# A nanobody against a bacterial DUF4286 family protein

A tryptophan on one of the target's helices meets the nanobody's long CDR3 loop, with a second tryptophan nearby on a strand. The target is a bacterial DUF4286 family protein. All structures and binding effects here are computed rather than measured, and may be mistaken.

Target sequence: MPFIARFSFDVPFGKKPAALALCKSWHRLEATLGWPEARVLEGSIGAPESRLEFEYQVESLSDLESMWNKLDDPRVAAFMEEEGNDLAPFVVPASNRWQIFRIRS

Starting nanobody: QVQLVESGGGSVQAGGSLRLSCAASGRTSILKAMAWFRQAPGKERENVAVIIWSDGSTYYAESVKGRFTISRDNAKNTVYLQMNSLKPEDTAVYYCAASFPGGSSSRYSFLYDYWGQGTQVTVSS

Here is the predicted structure of the unmutated complex.
């Protein structure tokens, strides 16, 4: 029973190009952790211009929990400590959210 | 979903103490960690303390170690932040946050899905 796990956040004005570049580095790290490849969406007509969304398809909720637990890998902490790799400056505070959808068709 | 409500903020003189409370309600069985963050004017929001729900493990920012204590009351689904030896530099809006996803390293604000409204703490010299 597949699911979409969507991580979304708003990017501060003027920072979207740099945020997208950092997200590419994150996705390379995610691949080493065994995460599925994300579909990347950005806001356009009808969605906030500031919005980025990252969709991961997983086959079960237990697979999703395993995916999330990989964030405990020391490589994630090391990546975050390098200059320019912290995502927080590119996330409007409290705009970040995970949403999980069951795929029905 | 989860709702978080902070209380206990206020004004105090340097060297004083305050105790913040954060009551969690809703689907609290899904929570992995709860935390306190703070944000001073013109600064980025920073982690102050974290408590892991399953085993009670705690983490503290270096600037507050030895002065602040995070604790929980599982019966009330409430976490507390006891703040002692307060300094003017502790002046900020304090936010309670709760994590839904996995991962034990929860000092990063973007990993927390649920946030309270914030409570002001003002420490005068």
């Amino acid at each position: 029973m597949p699911f979409i796990a969507r991580f979304s956040f708003d990017v501060p004005f003027g920072k979207k190009p740099a945020a997208l570049a950092l997200c590419k580095s994150w996705h390379r790290l995610e691949a080493t952790l065994g995460w599925p490849e994300a579909r990347v969406l950005e806001g356009s007509i009808g969605a906030p211009e500031s919005r980025l969304e990252f969709e991961y398809q997983v086959e079960s909720l237990s697979d999703l929990e395993s995916m999330w637990n990989k964030l405990d890998d020391p490589r994630v902490a090391a990546f975050m400590e390098e200059e320019g790799n912290d995502l927080a400056p590119f996330v409007v505070p409290a705009s970040n959210r995970w949403q999980i959808f069951r795929i029905r068709s | 979903q989860v709702q978080l409500v902070e209380s206990g903020g206020g004004s105090v003189q340097a060297g004083g103490s305050l105790r913040l409370s954060c009551a969690a309600s809703g689907r609290t069985s899904i929570l992995k960690a709860m935390a306190w963050f703070r944000q001073a004017p013109g600064k980025e929001r920073e982690n102050v303390a974290v408590i892991i729900w399953s085993d009670g493990s705690t983490y503290y920012a270096e600037s507050v170690k030895g002065r602040f204590t995070i604790s929980r009351d599982n019966a009330k689904n409430t976490v507390y932040l006891q703040m002692n030896s307060l300094k003017p530099e502790d002046t900020a809006v304090y936010y309670c946050a709760a994590s839904f996803p996995g991962g034990s390293s929860s000092r990063y604000s973007f990993l927390y899905d649920y946030w309270g409204q914030g409570t002001q703490v003002t420490v005068s010299s």

Numbering runs sequentially along each chain, not by an antibody scheme. Each design mutates the best design so far and is compared with it. Mutated residues belong to the binder and lie in CDR3 unless noted; the partners they touch belong to the target.

## The CDR3 base and the pocket at Trp26

Y114V replaces a tyrosine that only grazes the target's Arg97. My guess, from the prediction, is that Y114V weakens binding, so it is dropped. The model cannot place this variant reliably. So light a contact hardly explains that; the ring may help support the loop.

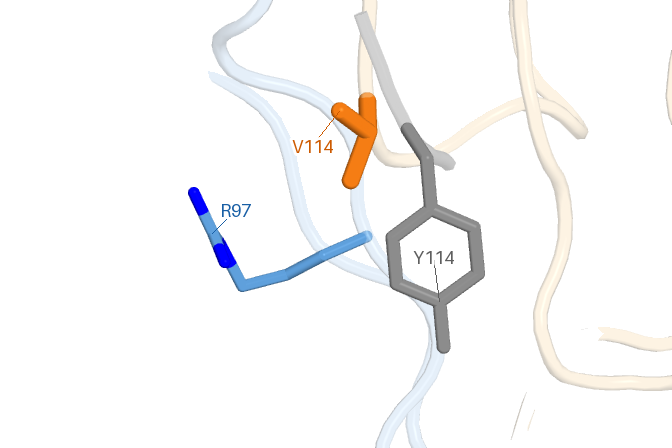
Y114V beside Arg97, with the old side chain gray, the new one orange and target residues blue. Each close-up shows one of several predicted models, with close polar atoms joined by dashes; the text goes by what most predictions agree on, which may be fewer bonds.

F110W enlarges a phenylalanine that sits among Phe7, Trp26, Met80, Leu87 and Asn96, with a backbone hydrogen bond to Asn96. Under F110W, predicted affinity goes up, and the mutation is kept. Trp110 retains the hydrophobic partners and the backbone bond, reaches Ala88 and Val91, and hydrogen-bonds to Asp86. The indole probably fills the pocket better while offering a donor that phenylalanine lacks.

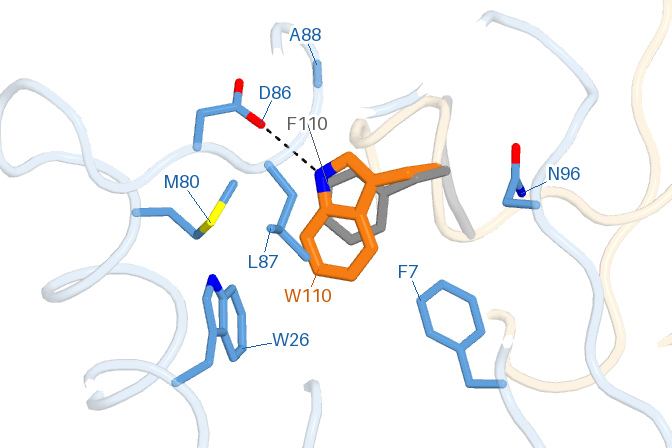
F110W among Phe7, Trp26, Met80, Asp86, Leu87, Ala88 and Asn96.

F100T removes a ring lying against Trp68 and Trp98, while W110F takes the indole back out of the pocket. Checked in silico, the pair looks like a large downgrade and is discarded. No trustworthy complex emerges. Shrinking two hydrophobic anchors together probably leaves too little to hold the loop.

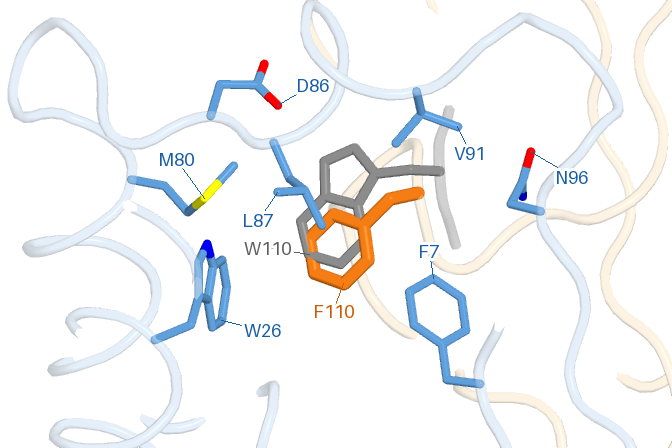
W110F with Phe7, Trp26, Met80, Asp86, Leu87, Val91 and Asn96.

## The strand edge and its neighbors

D113L and Y114S come together. Asp113 rests against Arg97 and hydrogen-bonds to the backbone of Trp98, while Tyr114 brushes Arg97. The variant behaves as a compromised binder in the model and is set aside. Leu113 touches Trp98 without the hydrogen bond, and Ser114 finds no lasting partner. The binder's Pro101 loses Trp98, though its Arg107 gains a salt bridge to Glu81. Losing the polar link may matter, but the two mutations cannot be separated.

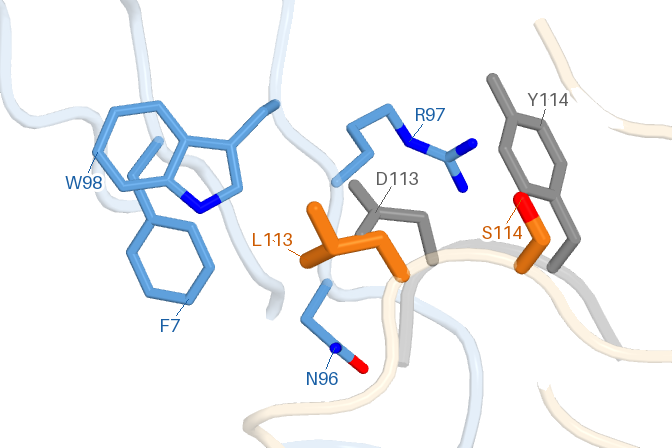
D113L and Y114S near Phe7, Asn96, Arg97 and Trp98.

Y112N changes a residue whose backbone bonds to Asn96, and D113Y replaces the aspartate that engages Arg97 and Trp98. In this variant, predicted recognition of the target is far poorer than in the best design so far, which stands. Its placement is uncertain. Asparagine could make the same backbone bond, so the cause may be the missing ring at 112, the added bulk at 113, or both.

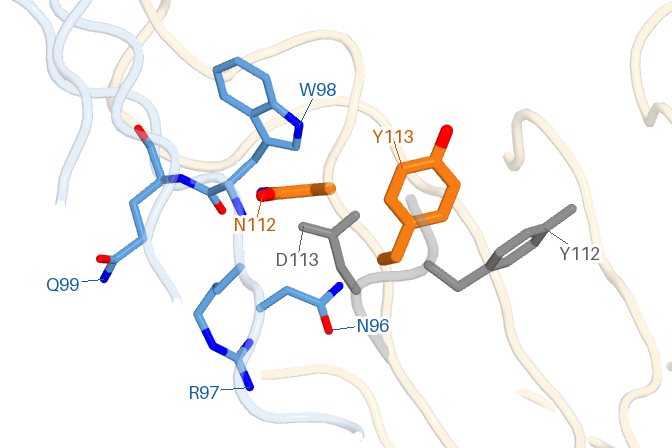
D113Y and Y112N laid onto the earlier design's pose, near Asn96, Arg97, Trp98 and Gln99.

W110F again shrinks the pocket residue, now with D113N, which neutralizes the aspartate beside Arg97. My guess from the model is that the pair weakens binding, and neither is kept. Asn113 preserves the aspartate's contacts, whereas Phe110 holds only Phe7, Trp26 and the backbone bond to Asn96. This points toward the emptier pocket, although the lost charge could contribute.

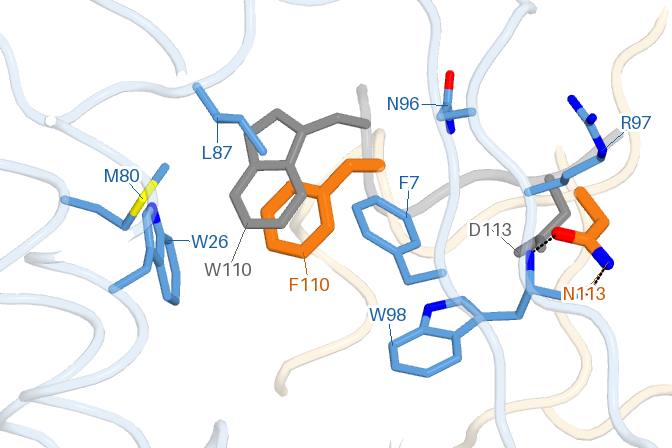
W110F and D113N with Phe7, Trp26, Met80, Leu87, Asn96, Arg97 and Trp98.

Y108F removes the hydroxyl from a ring resting on Met80, and Y112G strips the side chain from the residue bonded to Asn96. Under these mutations, computed affinity goes down sharply, so both are dropped. The model finds no dependable binding mode. Glycine is the more drastic change and may loosen the backbone, but its effect is not isolated.

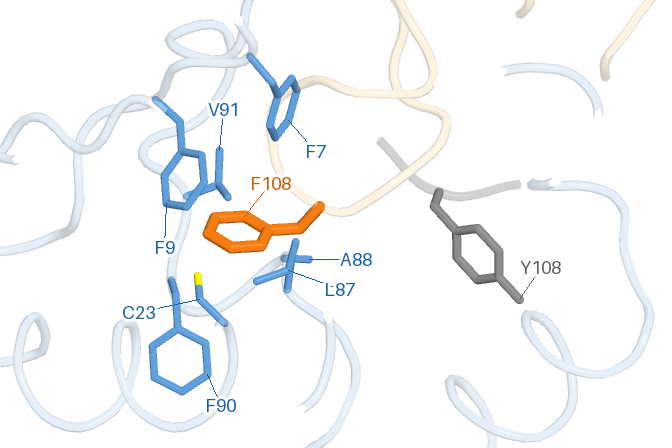
Y108F laid onto the earlier design's pose, with Phe7, Phe9, Cys23, Leu87, Ala88, Phe90 and Val91.

## The helical face from Glu65 to Met80

K32R changes a CDR1 lysine that forms a salt bridge with Glu65, and P101I replaces a proline against Trp68 and Trp98. Checked in silico, the pair looks like a large upgrade and is carried forward. Arg32 keeps the salt bridge, Ile101 keeps both tryptophans, and the binder's Ser105 now meets Leu71. Arginine may pair better with the carboxylate, and isoleucine may fit the rings better or free the backbone. Neither can take the credit alone.

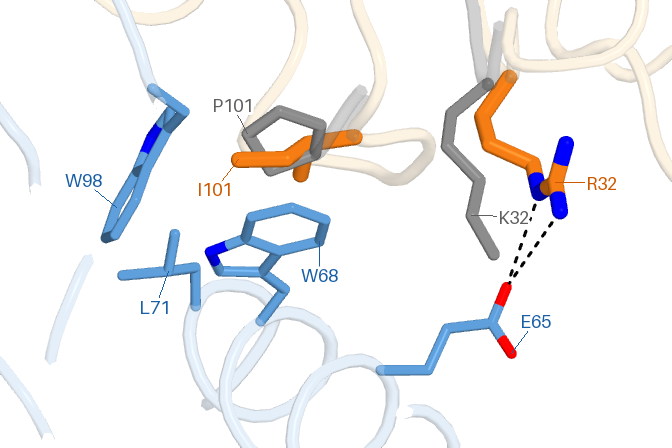
P101I and K32R with Glu65, Trp68, Leu71 and Trp98.

Y108K puts a flexible cation in place of the ring on Met80. The variant behaves as a weaker binder in the prediction and is not kept. Lys108 still touches Met80 and adds a salt bridge to Asp86, but the binder's Ser104 loses its bond to Asp72, and Ser105 and Leu111 leave Leu71. The new ion pair seems to come at the cost of the loop's fit elsewhere.

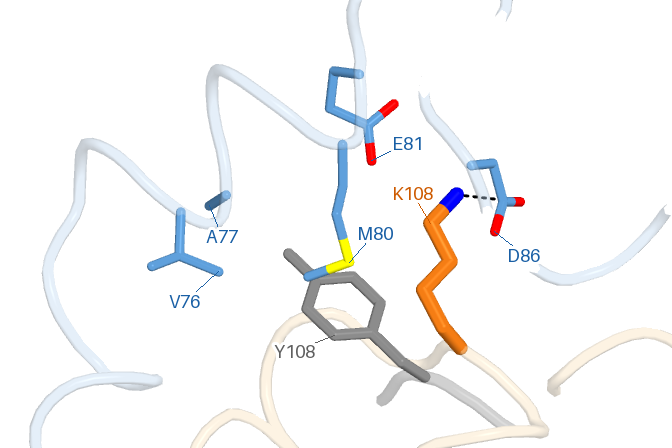
Y108K with Val76, Ala77, Met80, Glu81 and Asp86.

F100Y adds a hydroxyl to the ring against Trp68 and Trp98, and L111I reshapes a leucine touching Leu71. In this variant, modelled recognition is improved over the best design so far, and both mutations stay. Tyr100 keeps the same partners, while Ile111 only skims Leu71 and Asn96. These contacts do not explain the gain.

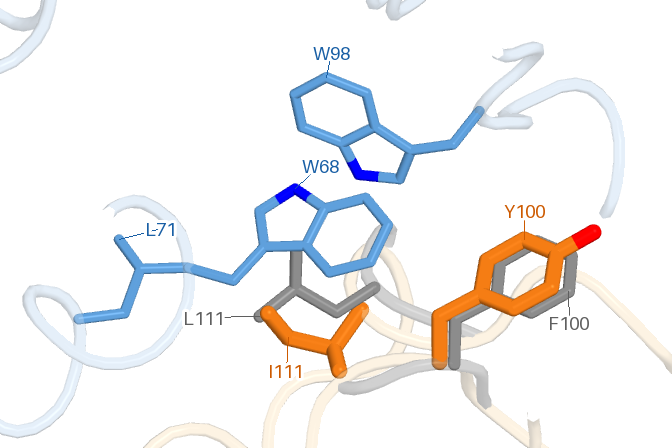
F100Y and L111I with Trp68, Leu71 and Trp98.

G102L adds a side chain to a glycine in glancing contact with Asp72, and Y108R replaces the ring on Met80. My guess, going by the computation, is that the pair greatly weakens binding, so it is discarded. No reliable pose results. Leucine may crowd the turn, and arginine may disturb the loop as lysine appears to.

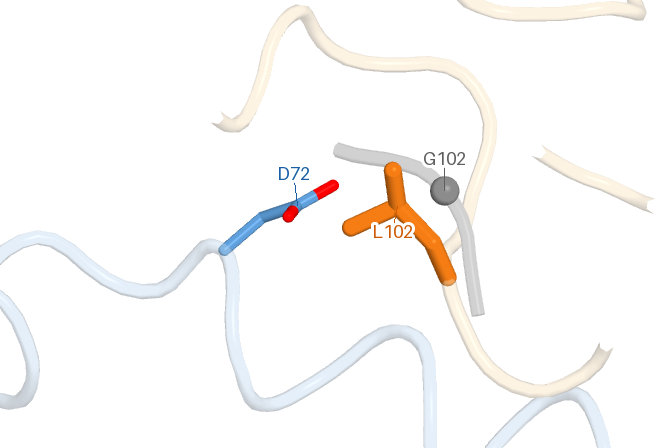
G102L laid onto the earlier design's pose, beside Asp72.

Y100F removes the hydroxyl from the ring at the two tryptophans, while Y108M replaces the tyrosine on Met80. Under this pair, predicted affinity goes down, and both tyrosines stay. The new residues keep the same partners, and the binder's Ser105 even gains hydrogen bonds to Asp72. The contacts leave the loss unexplained, though methionine may brace the loop less well than a ring.

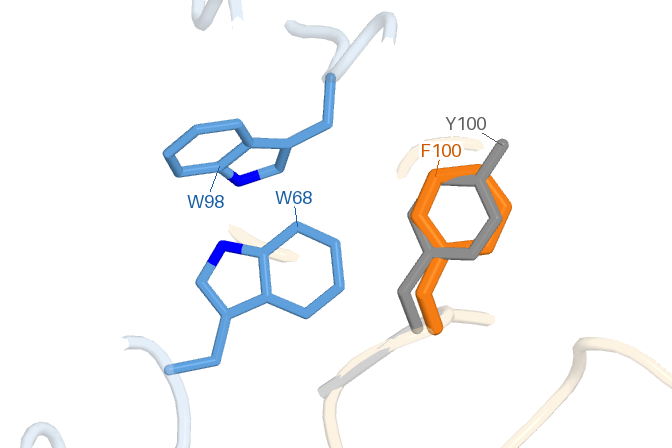
Y100F against Trp68 and Trp98.

Y100L trades the ring on Trp68 and Trp98 for an aliphatic side chain. Checked in silico, it looks like a wash, so Tyr100 is retained. Leu100 touches Trp68 but not Trp98. Hydrophobic cover of Trp68 apparently suffices here, without a ring or hydroxyl.

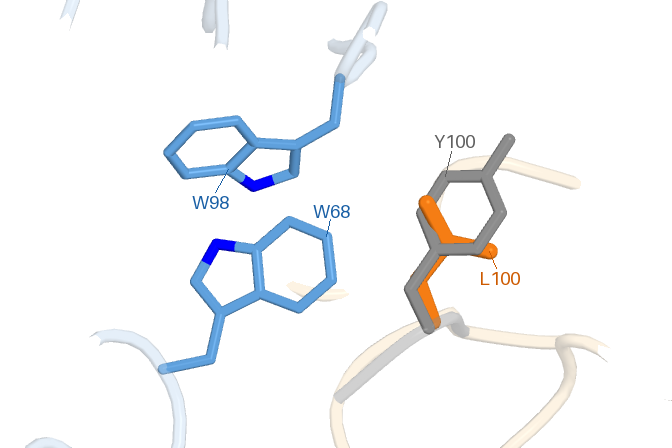
Y100L beside Trp68 and Trp98.

## Across the pocket, strand and helices

W110Q replaces the indole that contacts Trp26, Met80, Leu87, Ala88 and Asp86, and Y112T replaces its near neighbor; both backbones bond to Asn96. The variant behaves as a severely compromised binder in the model and is dropped. It has no well-defined position on the target. Glutamine can donate a hydrogen bond but probably cannot fill the greasy pocket, and losing Tyr112 may add to the damage.

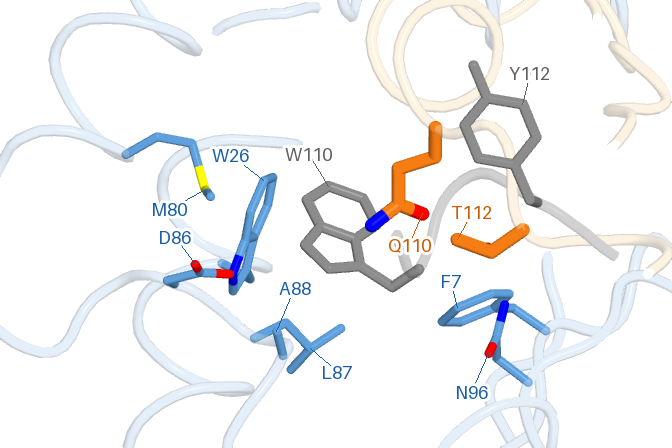
W110Q and Y112T laid onto the earlier design's pose, with Phe7, Trp26, Met80, Asp86, Leu87, Ala88 and Asn96.

R32K and I101P restore the starting residues where Arg32 pairs with Glu65 and Ile101 touches Trp68, Leu71 and Trp98. In this variant, predicted recognition is far poorer than in the best design so far, which is unchanged. The complex is no longer modelled with confidence. This supports the earlier gain from the pair without showing which mutation supplies it.

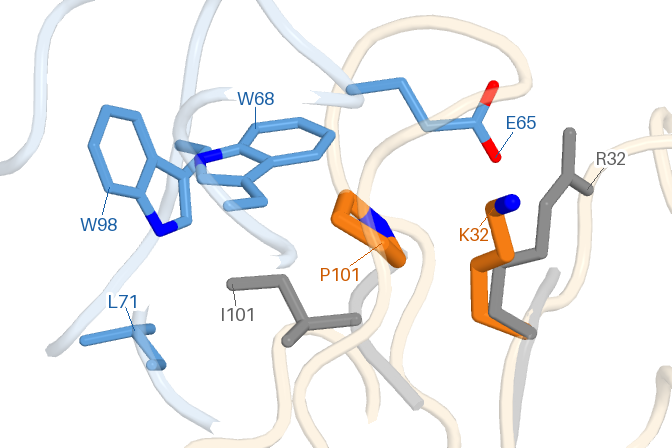
I101P and R32K laid onto the earlier design's pose, with Glu65, Trp68, Leu71 and Trp98.

S105K lengthens a serine touching Leu71, and D113E lengthens the aspartate at Arg97 and Trp98. My guess from the prediction is that they weaken binding a great deal, and neither is adopted. Lys105 keeps Leu71 and gains a backbone bond to Asp72, but the binder's Ile101 loses Leu71. Glu113 stays on Arg97 yet gives up the bond to Trp98's backbone, which the binder's Tyr100 now makes. Glutamate may be too long for that link, though lysine could share the blame.

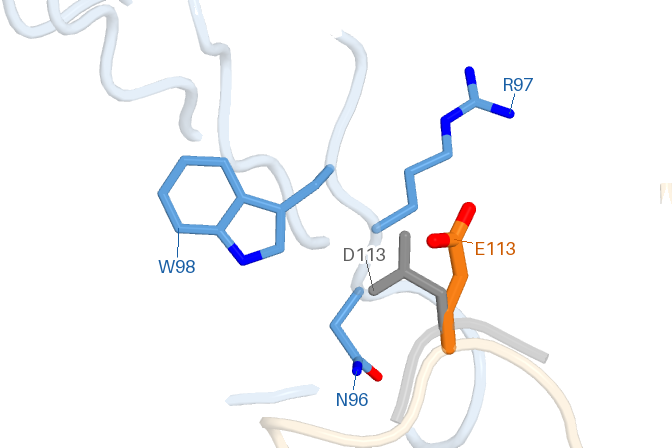
D113E with Asn96, Arg97 and Trp98.

Y100T puts a small polar residue in place of the ring on Trp68 and Trp98. Under Y100T, expected affinity goes down, so tyrosine stays. Thr100 touches only Trp68, just as leucine does without penalty. The likely difference is threonine's smaller hydrophobic surface.

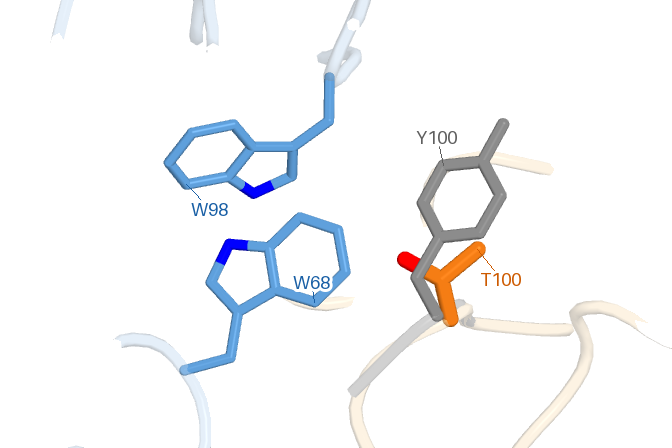
Y100T beside Trp68 and Trp98.

## What the target wants

The best design overall carries K32R, F100Y, P101I, F110W and L111I. It has a confidently modelled interface and is predicted to bind far better than the starting nanobody.

Final nanobody: QVQLVESGGGSVQAGGSLRLSCAASGRTSILRAMAWFRQAPGKERENVAVIIWSDGSTYYAESVKGRFTISRDNAKNTVYLQMNSLKPEDTAVYYCAASYIGGSSSRYSWIYDYWGQGTQVTVSS

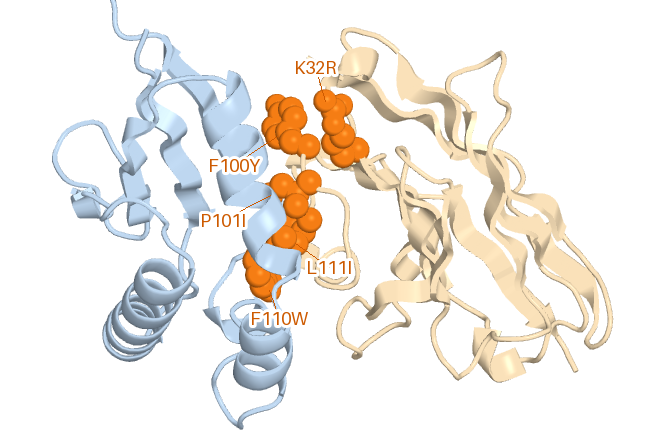
The whole final complex, with the target pale blue, the binder pale orange and side chains that differ from the start as orange spheres.

The predictions favor tryptophan at binder position 110, filling the pocket of Trp26, Met80, Leu87 and Ala88 and bonding to Asp86. Over the target's Trp68, they favor a sizeable hydrophobic residue at 100, with tyrosine and leucine about equal. They also favor Ile101 against Trp68, Leu71 and Trp98, together with Arg32 opposite Glu65.

Along the strand edge, the favored designs keep backbone bonds from binder positions 110 and 112 to Asn96, and the short Asp113 bonded to Trp98's backbone. Tyrosines at 108, 112 and 114 are worth preserving, since every design replacing one fares worse in prediction, though most also carry a second mutation. The predictions argue against threonine at 100, a smaller residue at 110 and a positive charge at 108, and, on evidence from paired mutations only, against longer side chains at 102, 105 and 113.